# Side-chain changes in a nanobody against an archease domain

The target is an archease domain-containing protein from Planctomycetota.

Target sequence: MTPNVYRFEFERSVPIEEAEMSLHLALFAVEGLFGEARVRLDASYHVVEPCSAIVVDATTEVGAAVVRVFTSLLLHEFGGDGFSVRRAEPAPPAAVEGKAA

Starting nanobody, numbered sequentially rather than by an antibody scheme: EVQLQASGGGLVQAGGSLRLSCAASRSNFDTLFFGWYRQAPGKQRELVASISPTGSTLYPDSVKGRFAISRDNAENTVYLQMNSLKPEDTAVYYCNTVDLGLRSFWGQGTQVTVSS

Co-folded model of the target and the binder:
């Protein structure tokens, strides 16, 4: 299975902490589709400071859903000019990840 | 339109505990998403906990296992229990809410100081 990781980079007009909260809303929404246990096990993300970026693991079906919902929320809240997204190379062994509780 | 008031901050020794409260003034509390944020001097504000309308909670790894967010819909209040406090937790703590239209509302902050 090839890792599938997305990197969201935010313009200065988008506070990274608000973007992270939108990601939490996305995780909550996806919880309604897959259940809390699946999201806790299969979804992960990492805030990349100081780069004003968030990396989301979309390797699993759950993670892919999170990326889709997060993108939709970001477009709604900040518009298409507020961020960019690209598929990224898998990170080296992760030191810190935010995880669905 | 939502007014938020955070309280419960103070000075505490490393390893100690504090409980922050955020009282919300409005009629649709049970539909709101809440977050606790902190900002240390010279640093960017960061999210430290969130809670959904149904009670699902999320934490960044820096505080996971040490901080717990909870909500009391009957009292229109959100709490942040902070345990095993470290000097790097020193910051002004803010509560915030996001409504279903994705609009963000902020409260006044409360200072938490953790001495070594």

Every structure and outcome here is computed, with each mutant judged by a model's score for its predicted interface and never by experiment.

## The CDR2 region

What happens when the binder's Ser50, in CDR2, changes to Ala?

Prediction: Binding is weaker than for the starting design, which stays the reference. Ser50 lies against the target's Met21 and His24 and hydrogen-bonds to that histidine. The mutant cannot be placed reliably, but Ala lacks the hydroxyl, so losing the bond is a plausible cause.

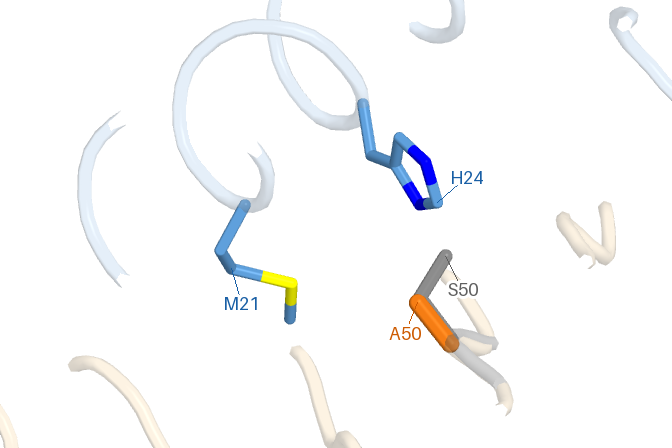
Ser50 to Ala, overlaid on the earlier pose near target Met21 and His24, with the old side chain gray, the new one orange and target residues blue. Here and below, any dashes link polar atoms that lie close in one sampled model; the text goes by what most predictions agree on, which may be fewer bonds.

How does the binder fare with Ser50 to His and Leu58 to Asn together?

Prediction: The mutant is inferior by the score, and its pose is uncertain. His may crowd the space beside target Met21 and His24, while Asn replaces a hydrophobic side chain that rests on target His24, Leu27 and Ala100. Either change could be responsible.

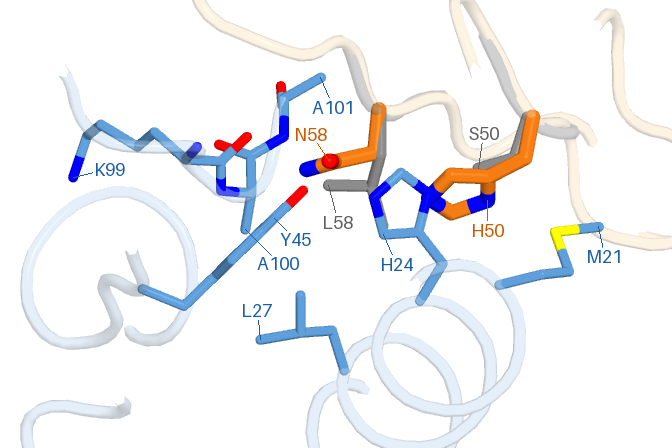
Ser50 to His and Leu58 to Asn, overlaid on the earlier pose near target Met21, His24 and Leu27.

What does Thr57 to Val, also in CDR2, do?

Prediction: Predicted binding weakens, so the reference stands. Thr57 only grazes target Ala101, and the mutant has no dependable pose. Val keeps the branched shape but trades a hydroxyl for a methyl group. So faint a contact does not explain the result.

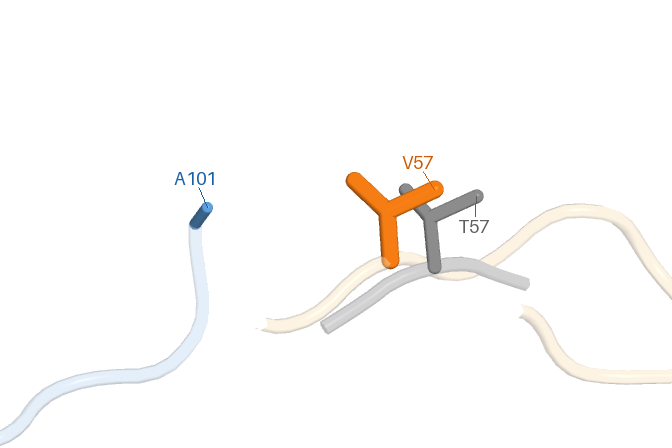
Thr57 to Val, with target Ala101.

## Position 34 and CDR2

What is the effect of Phe34 to Tyr in the binder's CDR1?

Prediction: Predicted binding is much stronger, and this mutant becomes the reference. Either ring only brushes target Met21, but the binder's Ser50 and Leu58 now also reach target Phe28. Position 34 usually faces into a nanobody's core, so the added hydroxyl may act indirectly, adjusting how neighboring residues meet the target.

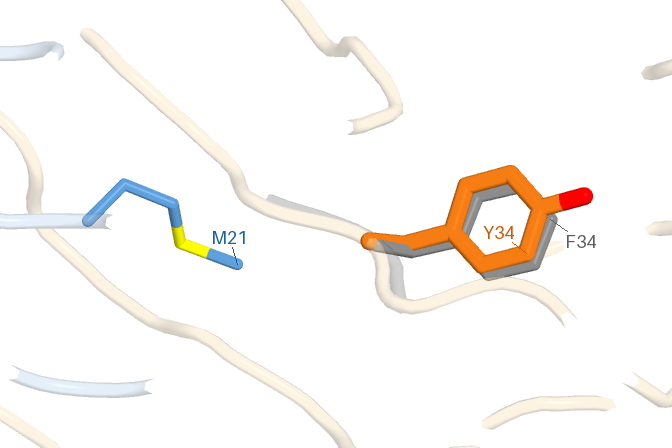
Phe34 to Tyr, with target Met21.

With Tyr34 in place, what follows from Ser50 to Arg plus Ser56 to Thr?

Prediction: This pair is far inferior by the score. In the reference, Ser50 nestles among target Met21, His24 and Phe28, while Ser56 touches Phe28 and hydrogen-bonds to target Glu31. Long, charged Arg may not fit, and Thr adds a methyl group next to the bonding hydroxyl. The pose is unreliable, and the effects cannot be separated.

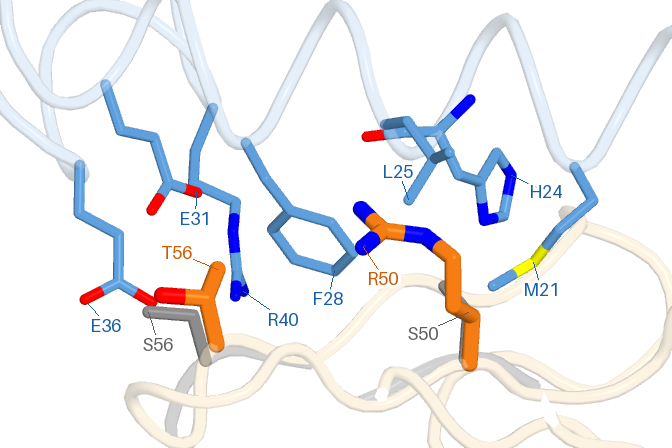
Ser50 to Arg and Ser56 to Thr, overlaid on the earlier pose near target Met21, His24, Phe28 and Glu31.

How does Ser56 to Asn perform on its own?

Prediction: Binding is predicted to be much weaker, and the model settles on no clear pose. Asn can donate hydrogen bonds, but its amide is larger and reaches farther than a serine hydroxyl. Polarity alone therefore seems insufficient between target Phe28 and Glu31, where size and geometry probably matter too.

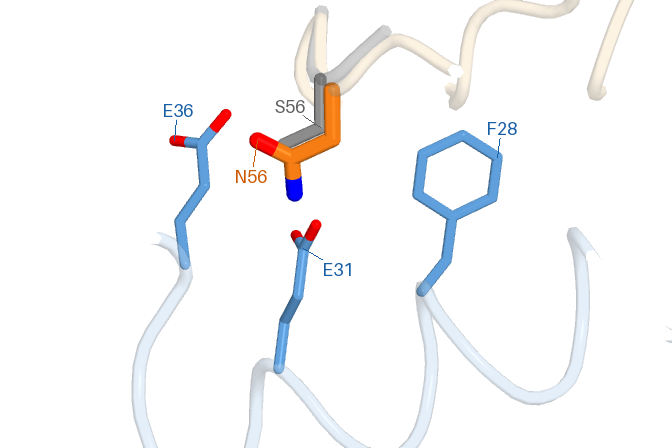
Ser56 to Asn, overlaid on the earlier pose near target Phe28, Glu31 and Glu36.

What if the binder's Tyr34 changes to Leu?

Prediction: The mutant is greatly inferior by the score, so Tyr34 stays. Its marginal contact with target Met21 hardly accounts for this, and Leu yields no trustworthy pose. An aromatic ring here may support the binding loops in a way a smaller aliphatic side chain cannot.

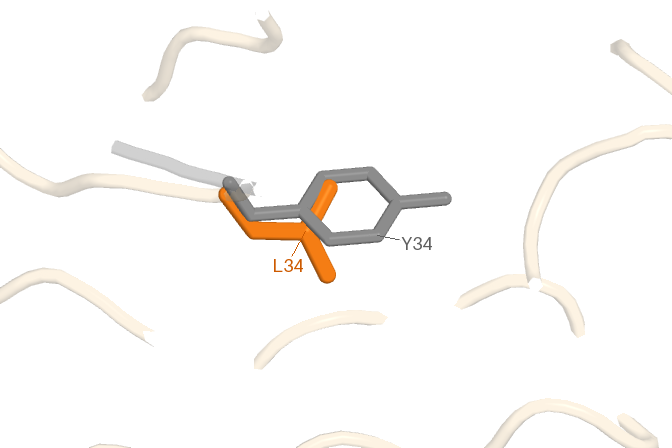
Tyr34 to Leu, with no target residue near enough to draw.

What comes of combining Tyr34 to Phe with Thr57 to Ala?

Prediction: Predicted binding is stronger, and both changes carry into a new reference. Position 34 still skims target Met21. Position 57 hydrogen-bonds to target Arg40 through its backbone, as it does in the Tyr34 design. The binder's Ser56 gains hydrogen bonds to target Glu36 and Arg40.

This mutant differs from the starting design only by Ala57, so that change is beneficial with Phe34 present. A smaller side chain may let CDR2 settle closer to the target's charged residues.

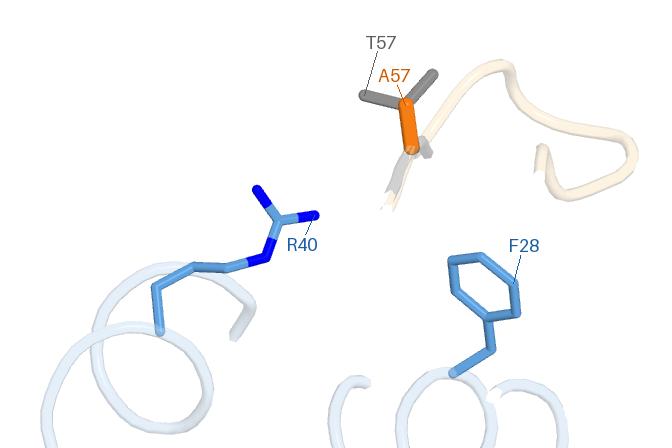
Thr57 to Ala, with target Phe28 and Arg40.

Where do Ser52 to Ala and Ala57 to Ser, both in CDR2, leave the binder?

Prediction: The mutant is superior by the score and takes over as the reference. Position 52 still rests on target Phe28, position 57 keeps its backbone bond to target Arg40, and the binder's Ser56 loses its bond to target Glu36. These contacts do not explain the gain. A nonpolar Ala may suit the phenyl ring, and Ser57 remains small, but neither change is tested alone.

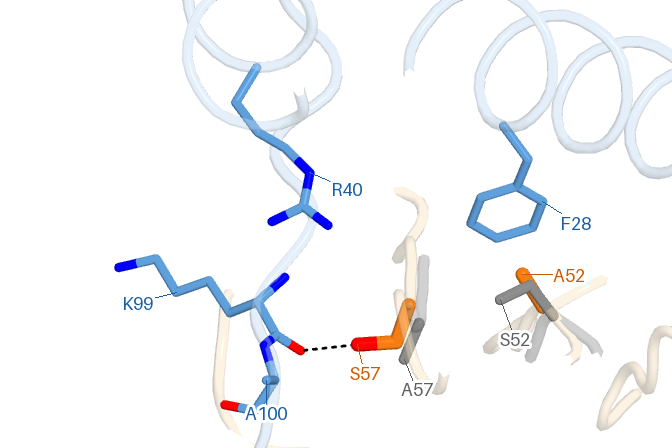
Ser52 to Ala and Ala57 to Ser, with target Phe28 and Arg40.

## CDR1 and CDR3

What is the outcome of Phe33 to Tyr in CDR1 together with Leu100 to Ser in CDR3?

Prediction: Predicted binding is far weaker, and neither change is kept. Tyr33 covers target Leu25 and Phe28, as Phe does, while Ser100 gives up the leucine's light touch on target His76. New contacts do not compensate: binder Tyr37 hydrogen-bonds to the backbone of target Glu17, binder Gln44 meets target Glu49, and binder Leu102 meets target His76.

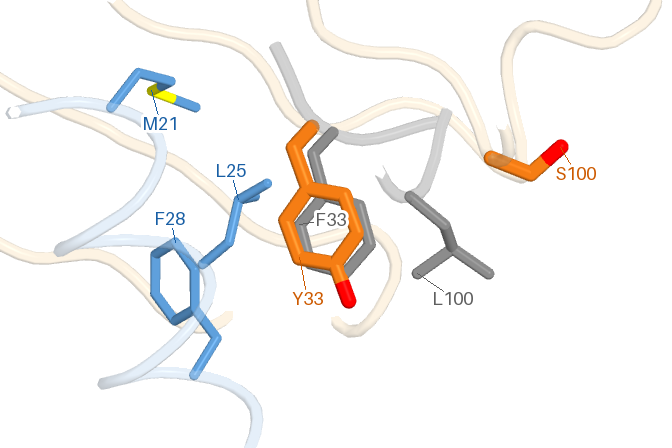
Phe33 to Tyr and Leu100 to Ser, with target Met21, Leu25 and Phe28.

And Phe33 to Tyr by itself?

Prediction: By the score it is far inferior, so this change alone suffices for a large loss. The ring still lies on target Leu25 and Phe28. The binder's Tyr37 and Leu102 gain the same contacts as in the double mutant, and its Trp106 reaches target Glu17, but its Leu58 leaves target Arg40. A hydroxyl may be poorly accommodated on this hydrophobic patch, nudging the binder out of position.

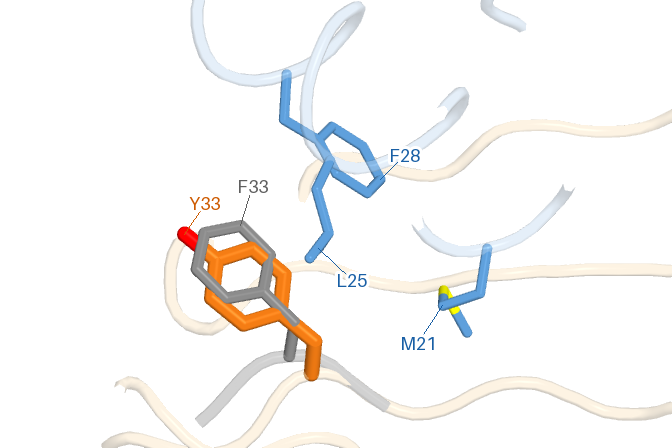
Phe33 to Tyr, with target Met21, Leu25 and Phe28.

What does Asp30 to Ser do in CDR1?

Prediction: Predicted binding is about the same, and the reference keeps Asp30. Neither side chain makes lasting contact with the target, which probably explains why removing the negative charge matters so little.

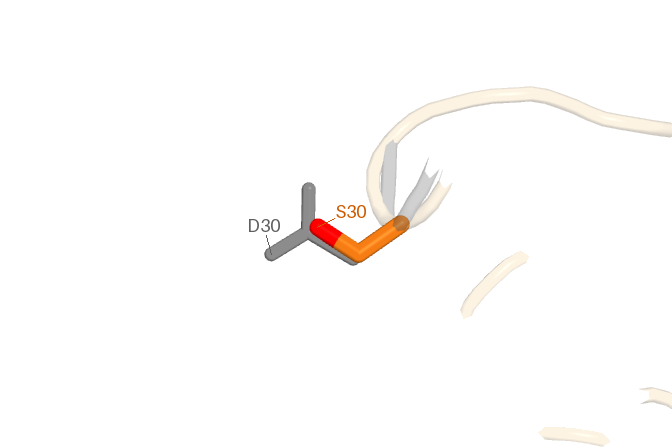
Asp30 to Ser, with no target residue close enough to show.

How does the binder respond to Leu100 to Ser and Gly101 to Ser in CDR3?

Prediction: Much weaker binding is expected, so the reference is unchanged. The binder shifts on the target, and the faint contact with target His76 passes from position 100 to 101. Losing the leucine's hydrophobic bulk or the glycine's backbone freedom could reshape the loop, but this pair cannot tell us which.

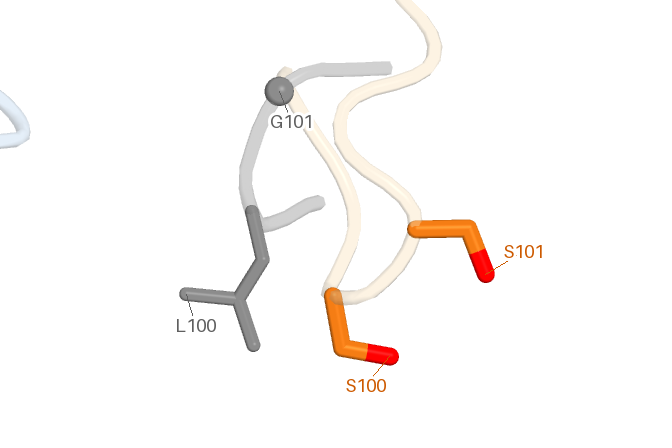
Leu100 to Ser and Gly101 to Ser, with the old binder overlaid on the new pose and no target residue near enough to draw.

## Positions 56, 57 and 100

What results from Ser56 to Ala in CDR2?

Prediction: The mutant is inferior by the score. Ala still touches target Phe28 but cannot make the serine's hydrogen bonds to target Glu31 and Arg40. The binder's Ser57 and Leu58 also lose hold of Arg40, suggesting that this one hydroxyl helps secure the whole stretch.

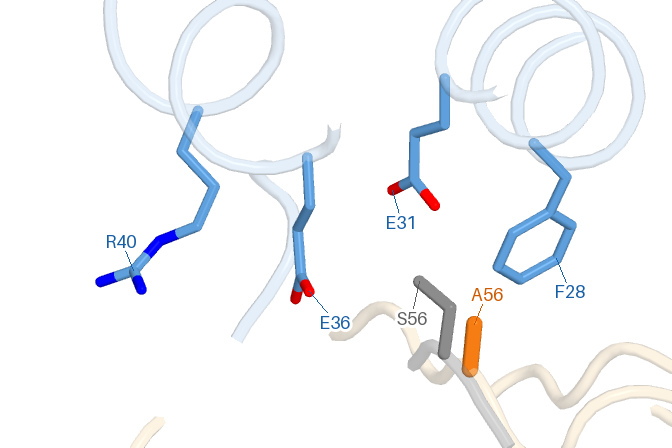
Ser56 to Ala, with target Phe28, Glu31, Glu36 and Arg40.

What about Ser57 to Leu next door?

Prediction: Predicted binding becomes much weaker, and Ser57 stays. The serine bonds to target Arg40 through its backbone, which Leu could do in principle, yet the mutant has no reliable pose. Taken with the results for Val, Thr and Ala, this suggests that bulk here hinders the loop's approach.

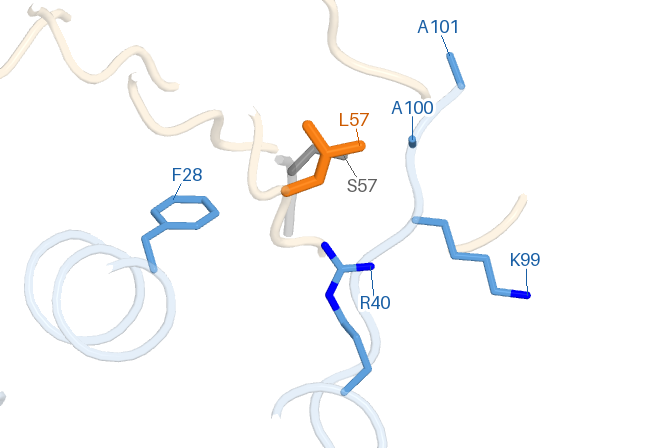
Ser57 to Leu, overlaid on the earlier pose near target Phe28 and Arg40.

How do Ser56 to Val and Leu100 to Phe work out together?

Prediction: They are far inferior by the score and are not kept. Val56 stays against target Phe28 without the hydrogen bonds to target Glu31 and Arg40, and the binder's Leu58 loses Arg40 too. Phe100 leans on target Leu25, whereas Leu grazes target His76. The missing hydroxyl echoes the Ala56 result, though Phe100 may also contribute.

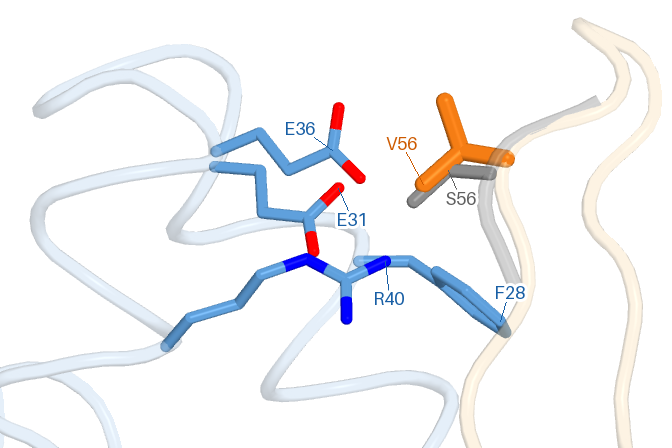
Ser56 to Val, with target Phe28, Glu31, Glu36 and Arg40.

## The whole interface

The best design overall carries Ser52 to Ala and Thr57 to Ser relative to the start. Its predicted binding is much stronger than the starting design's, and its interface is modelled with confidence.

Final sequence: EVQLQASGGGLVQAGGSLRLSCAASRSNFDTLFFGWYRQAPGKQRELVASIAPTGSSLYPDSVKGRFAISRDNAENTVYLQMNSLKPEDTAVYYCNTVDLGLRSFWGQGTQVTVSS

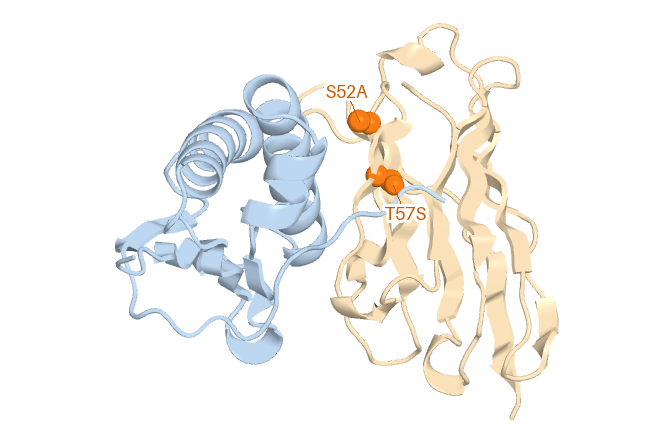
The final complex, with the target pale blue, the binder pale orange and side chains that differ from the start as orange spheres.

The predictions favor hydrophobic cover over the helical face formed by target Met21, His24, Leu25, Leu27 and Phe28. The binder's Phe33, Leu47, Ala52, Leu58 and Val98 provide it. Its framework residues Tyr37, Gln44 and Arg45 extend the interface to target Ile16 and Glu17, while its Glu46 sits near the like-charged target Glu49, a possible repulsion that remains untested.

In CDR2, the predictions favor small side chains with well-placed hydroxyls: binder Ser50 bonds to target His24, and binder Ser56 to target Glu31 and Arg40. Position 57 does best with Ser or Ala, leaving its backbone to engage Arg40. Position 34 favors an aromatic ring despite little direct contact, and position 30 tolerates Asp or Ser.

The predictions argue against Tyr at 33, Leu at 34, Val or Leu at 57, and every tested replacement of Ser50 or Ser56. Keeping Leu100 and Gly101 is the cautious choice, although changes there are tested only in pairs.